Client: What is the target?

Consultant: It is an XRE family transcriptional regulator from Betaproteobacteria, possibly just one domain. The site spans short helices and their adjoining loops.

Client: The target sequence is: MMPSDSDPRWLSLLRAEAARTSIAATAALLGYSRTSISLALAGRYTARTDTLARVVVERLDTPVDCPYLGETLESDVCRSYCTGPAPSHNPLKMAHWRACQQCQNCCKTEK
The starting minibinder, 89 residues long, is: SLSPDDDDYYVNLVYDQFADLTGINSDSDDDVDAVVAAMAALSEAELDAVLAAILARKGVDAATSAEVRRFMRRQWREWRRRLGYRRRG

Structure prediction before any mutation:
Amino acid sequence: MMPSDSDPRWLSLLRAEAARTSIAATAALLGYSRTSISLALAGRYTARTDTLARVVVERLDTPVDCPYLGETLESDVCRSYCTGPAPSHNPLKMAHWRACQQCQNCCKTEK
Amino acid sequence: SLSPDDDDYYVNLVYDQFADLTGINSDSDDDVDAVVAAMAALSEAELDAVLAAILARKGVDAATSAEVRRFMRRQWREWRRRLGYRRRG
């Protein structure tokens, strides 16, 4: 099995943009060297990835239409719904949380 | 010691300039293994000279340059080890 489900959200975003366009176009968009982006995608980038991850999220993680709420959310608000603890004491919030666990708009588990 | 943002900036700068000097990072091709191999093939003196030249050309002060070069030399030794360059001793 060759899953990418364990990737942190920033890496999933980076990978999706590189696949959508190209590594060169993605690097230009982020203001990074193409070599740096290639190394990051391969898990071999030598600097701490905190800064790159922040840039990737800031520039590639756009506001999303939330299909459950029927409204547009900022990316950080959307992430808060999917990364928070399961709200098992509130059936309405639990239904939302479960929907987020299956939604491509929301970040999965962060590494 | 460099801040996390400065580490990222200078490492990225080095990769950009090194790829440009070697031609590995062309518009049509990109090969992580080729970049690592090209850097690993440099002697320690060649690596230091290339890094110093890149950083000096970009106006990086001497203290920052020394820190970046130390960091990159450490990675260079690790890459050589992974590529099978053997240390005698």

Consultant: Its first helix supplies most of the contacts. All structures and binding changes here are computed, not measured.

Client: What does the binder mutation p.Tyr15His do?

Consultant: Predicted binding is stronger, and this design becomes the incumbent. In helix 1, histidine keeps tyrosine's contacts with target Thr35, Leu39 and Tyr45 and its hydrogen bond to Thr46, and adds one to Ser36. The smaller, polar ring seems to suit this hydroxyl-rich patch.

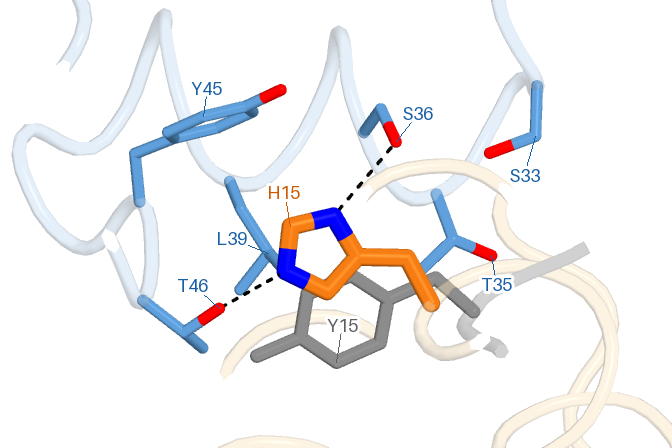
p.Tyr15His near target Thr35, Ser36, Leu39, Tyr45 and Thr46, with the old side chain gray, the new orange and the target blue. Throughout, dashed lines are the polar contacts of just the one model drawn; the text goes by what most predictions agree on, which may be fewer bonds.

Client: And p.Asp8Asn, p.Val35Ile and p.Arg82Ile together?

Consultant: Predicted affinity decreases sharply. Asn8 keeps aspartate's hydrogen bonds to target Tyr32 and Tyr45, but Ile35 only grazes target Thr35, and Ile82 loses arginine's hydrogen bond to the Tyr45 backbone. No single mutation can be blamed.

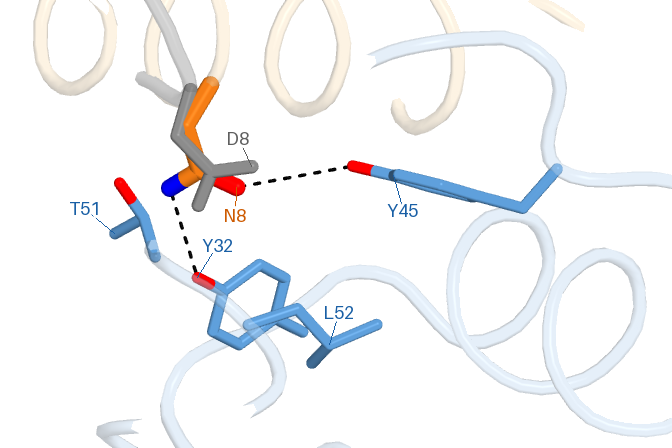
p.Asp8Asn with target Tyr32, Tyr45 and Thr51.

Client: What about p.Asn12Met?

Consultant: It is predicted to be very harmful. Asn12, in helix 1, rests against target Tyr32 and hydrogen-bonds to Ser33 and Ser36. With methionine, no reliable binding arrangement emerges, perhaps because those polar links are missing.

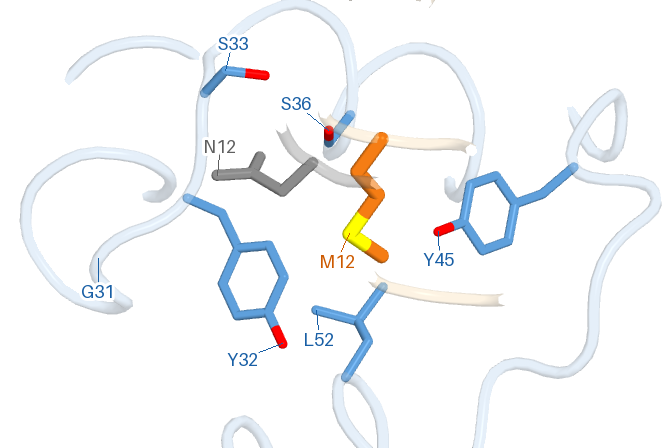
p.Asn12Met with target Tyr32, Ser33 and Ser36.

Client: And p.Asp7Tyr?

Consultant: Predicted binding is essentially unchanged, so the incumbent stays. Neither residue at this helix 1 position keeps a lasting contact with the target.

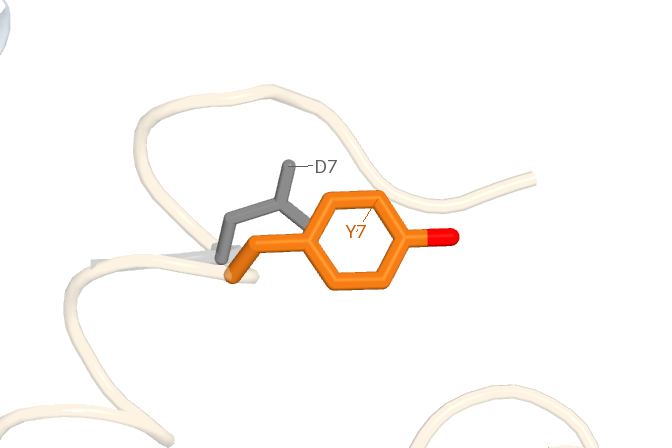
p.Asp7Tyr, with no target residue close enough to draw.

Client: How does p.Arg82Tyr fare?

Consultant: Predicted binding is much weaker. From helix 4, Arg82 donates a hydrogen bond to the target's Tyr45 backbone, whereas tyrosine merely brushes Gly43. A rigid ring probably cannot reproduce arginine's reach.

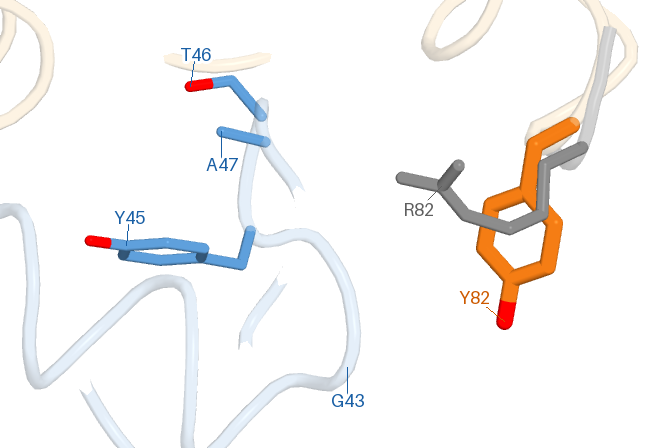
p.Arg82Tyr with target Gly43, Tyr45 and Thr46.

Client: And p.Phe71Met, in the same helix?

Consultant: Predicted affinity decreases. Neither side chain steadily touches the target, so direct contacts do not explain it. Contacts shift elsewhere, including binder Val11 leaving target Tyr45, which may reflect altered packing within the binder.

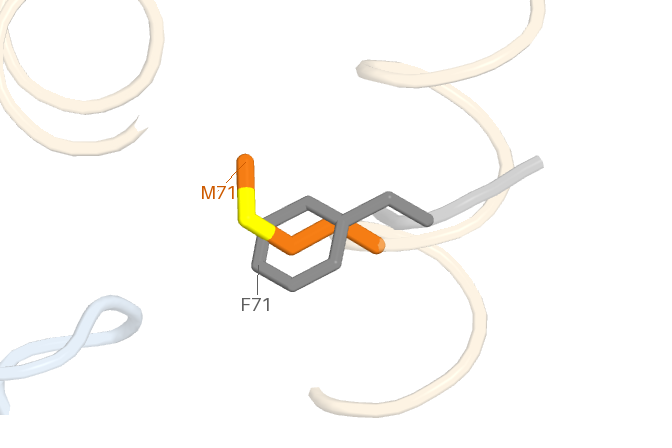
p.Phe71Met, with the old binder laid onto the new pose and no target residue close enough to draw.

Client: What happens with p.Asp16Ser?

Consultant: It is predicted to be harmless, though no gain. Asp16, in helix 1, leans on target Ser33, which serine hardly reaches, so that contact appears to matter little.

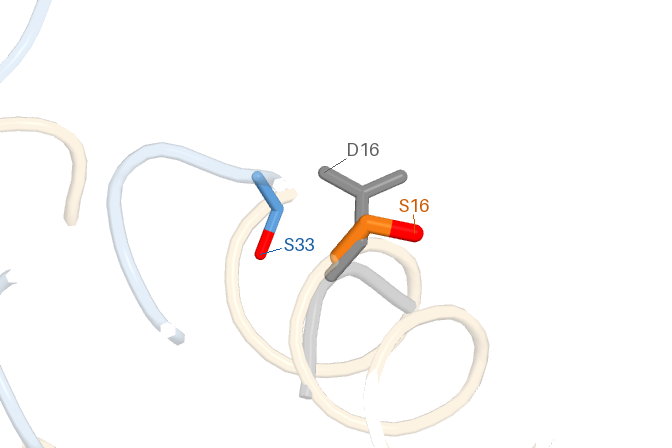
p.Asp16Ser with target Ser33.

Client: And p.Asp27Asn?

Consultant: Predicted affinity decreases steeply. This loop aspartate forms a salt bridge with target Arg34, while neutral asparagine only skims Arg34 and Ala24. The shapes are similar, so lost charge is the likely cause. Binder Arg82 also loses its hydrogen bond.

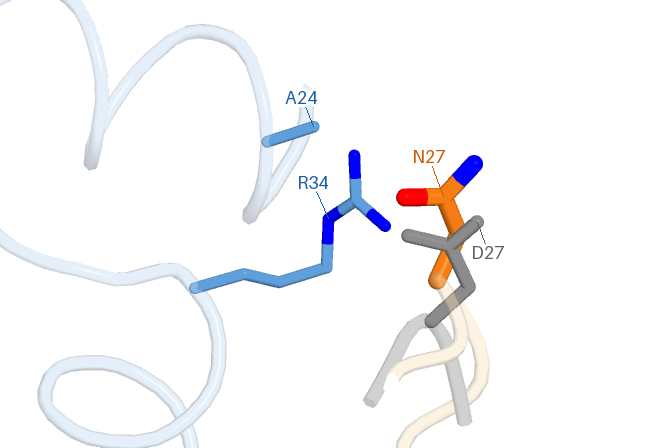
p.Asp27Asn with target Ala24 and Arg34.

Client: What about p.Asp5His, p.His15Phe and p.Val32His?

Consultant: The combination is predicted to be very harmful, and its placement is uncertain. It removes Asp5's links to target Thr51 and Arg54 and His15's hydrogen bonds, and replaces the valine lying against target Ser38. Their separate effects are unknown.

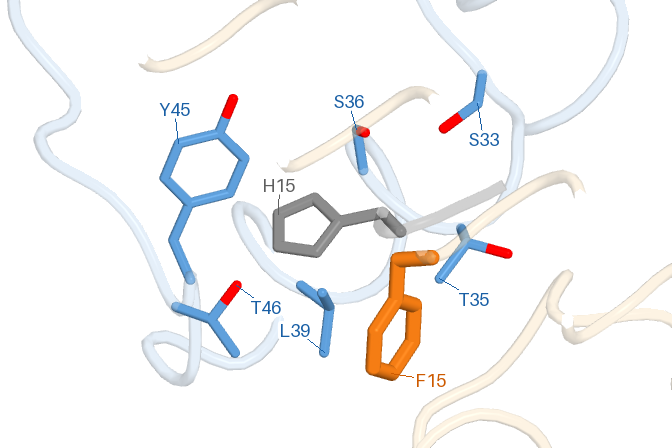
p.His15Phe with target Ser36, Leu39, Tyr45 and Thr46.

Client: And p.Asp7Tyr with p.Ser26Gly and p.Met72Tyr?

Consultant: Predicted binding is stronger, and the new incumbent carries all three. In helix 4, Tyr72 lies against target Thr46 and hydrogen-bonds to it, where methionine had no stable contact. In the loop, Gly26 gives up serine's links to target Thr35 but keeps the backbone hydrogen bond to Ser38. Tyr7 still makes no lasting contact. Tyr72 is a plausible contributor, but no design isolates it.

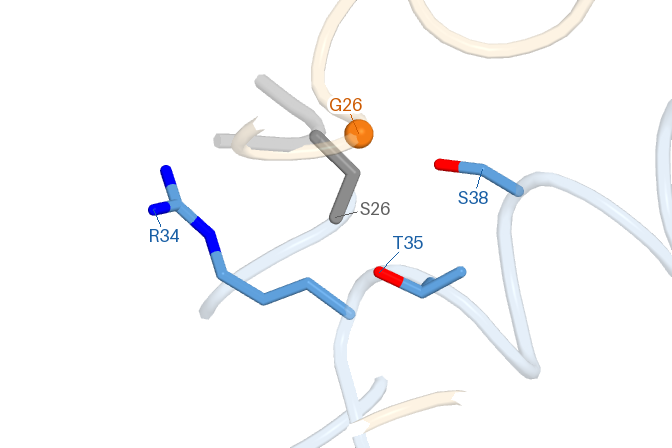
p.Ser26Gly with target Arg34, Thr35 and Ser38.

Client: What does p.Asn12Met do in this background?

Consultant: Again, predicted binding is far weaker. Methionine sits against target Tyr32 and Ser33, but asparagine's hydrogen bonds to Ser33 and Ser36 are gone. Nonpolar contact apparently cannot replace them.

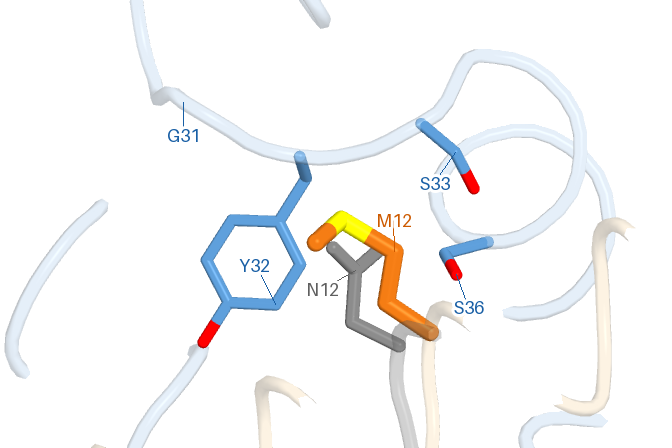
p.Asn12Met with target Tyr32, Ser33 and Ser36.

Client: And p.Asp8Glu, p.Asn12Gln and p.Arg82Glu?

Consultant: Predicted affinity decreases greatly, with no dependable pose. Two side chains that hydrogen-bond around target Tyr32 grow longer, and glutamate cannot donate arginine's bond to the target's Tyr45 backbone. Any of these could contribute.

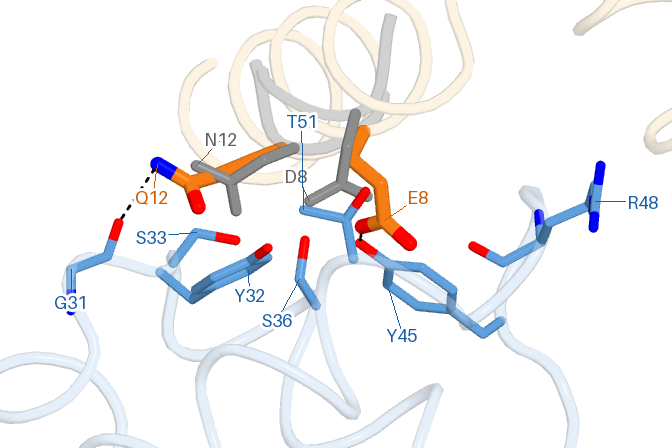
p.Asp8Glu and p.Asn12Gln with target Tyr32, Ser33, Ser36 and Tyr45.

Client: How about p.Val35Leu?

Consultant: It is predicted to be helpful and joins the incumbent. In helix 2, valine touches target Thr35, while the longer leucine reaches Leu39 instead, probably a better hydrophobic match. Binder Leu83 loosens its contact with target Arg44.

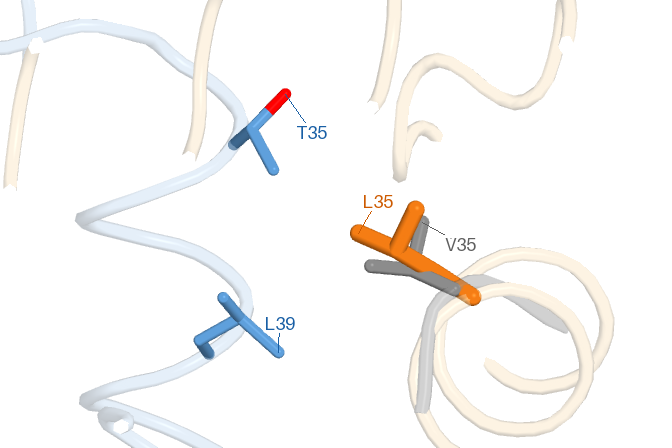
p.Val35Leu with target Thr35 and Leu39.

Client: And p.Asn12His?

Consultant: Predicted binding is much weaker. Histidine keeps the contact with target Tyr32 and the hydrogen bond to the Ser33 backbone, but loses those to the Ser33 and Ser36 side chains. Polarity alone seems insufficient without asparagine's geometry.

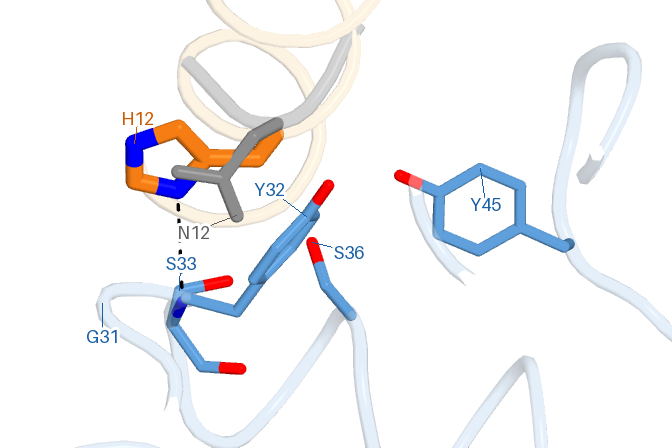
p.Asn12His with target Tyr32, Ser33 and Ser36.

Client: What about p.Leu83Ile?

Consultant: Predicted affinity holds about level. Both helix 4 residues only graze target Arg44, so leucine stays.

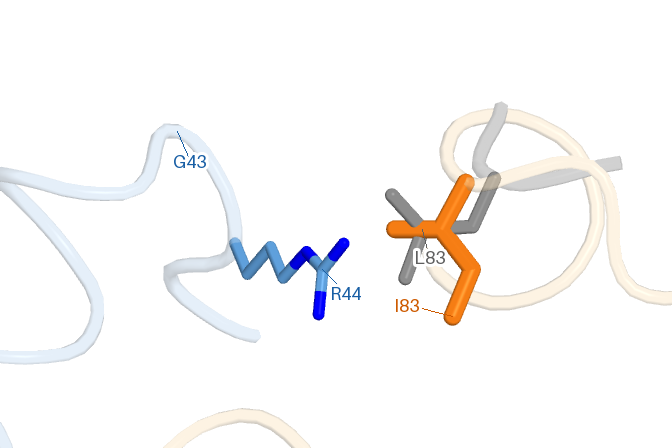
p.Leu83Ile with target Gly43 and Arg44.

Client: And p.Asp16Glu?

Consultant: This is predicted to be harmless, and the incumbent stands. Glutamate rests against target Ser33 as aspartate does.

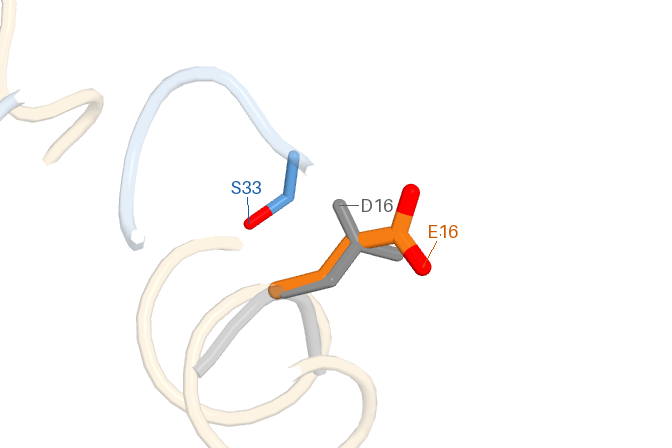
p.Asp16Glu with target Ser33.

Client: What of p.Asp5Pro, p.Asp16Leu and p.Asp33Asn?

Consultant: Predicted binding is far weaker, and the binder has no convincing placement. Three negative charges go, including Asp5's salt bridge partner role with target Arg54; Asp16 touches target Ser33, and Asp33, in helix 2, just brushes target Arg44. Proline might also distort helix 1, but the causes cannot be separated.

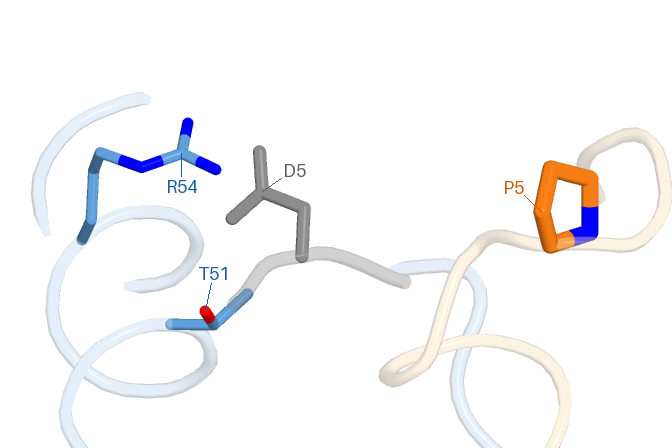
p.Asp5Pro, laid onto the earlier design's pose, with target Thr51 and Arg54.

Client: And p.Asp27Glu?

Consultant: Predicted affinity scarcely moves, and aspartate stays. Glutamate preserves both the packing and the salt bridge with target Arg34. Given the asparagine result, charge seems to matter more than length.

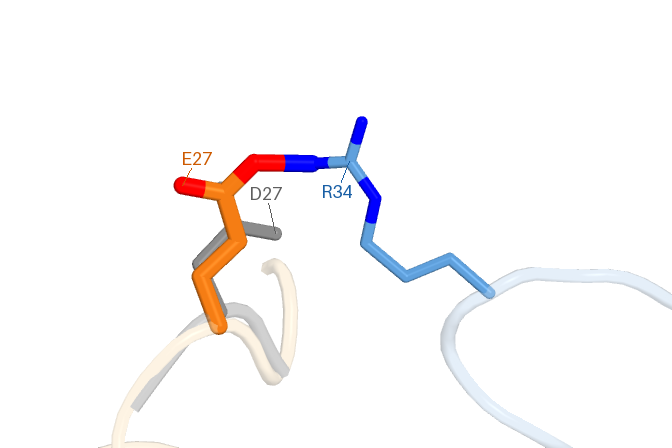
p.Asp27Glu with target Arg34.

Client: What does p.Asp8Gly do?

Consultant: It is predicted to be harmless, without displacing the incumbent. Glycine drops the hydrogen bonds to target Tyr32 and Tyr45 and hardly touches Thr51, while binder Pro4 gains a backbone hydrogen bond to Thr51. That may compensate, or Asp8 may contribute less than its contacts suggest.

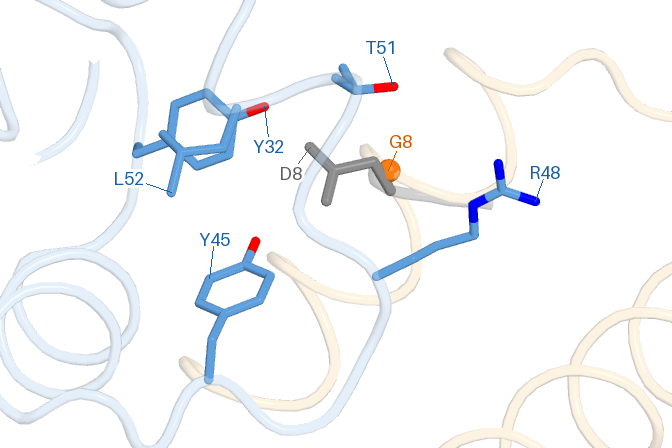
p.Asp8Gly with target Tyr32, Tyr45 and Thr51.

Client: Which design is best overall?

Consultant: The one carrying p.Asp7Tyr, p.Tyr15His, p.Ser26Gly, p.Val35Leu and p.Met72Tyr. Its predicted binding is much stronger than the starting design's, and its interface is modelled with confidence.
Its sequence is: SLSPDDYDYYVNLVHDQFADLTGINGDSDDDVDALVAAMAALSEAELDAVLAAILARKGVDAATSAEVRRFYRRQWREWRRRLGYRRRG

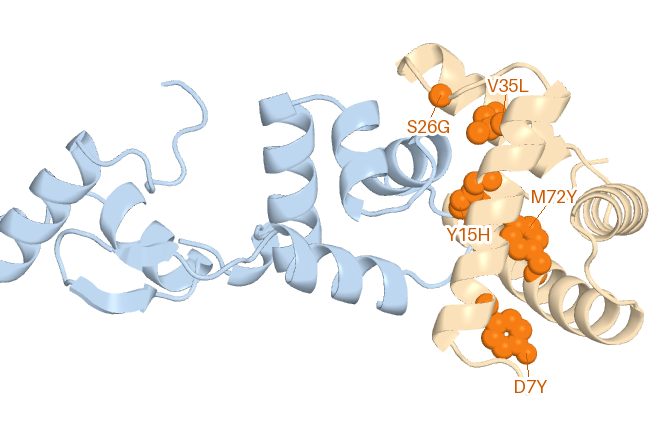
The final complex, with the target pale blue, the binder pale orange and side chains that differ from the start as orange spheres.

Client: So what does this target want from a binder?

Consultant: The predictions favor well-placed polar groups: Asn12 for target Ser33 and Ser36, His15 for Ser36 and Thr46, aspartate or glutamate at 27 for Arg34, and Arg82 for the Tyr45 backbone. They also favor hydrophobic Leu35 against target Leu39, and phenylalanine over methionine at 71. Tyr72 against target Thr46 and Asp5 against Arg54 look useful, though neither position is changed alone.

Binder positions 7, 8, 16 and 83 tolerate the single mutations tried. The changes to avoid, by these predictions, are methionine or histidine at 12, loss of the negative charge at 27, and tyrosine in place of Arg82.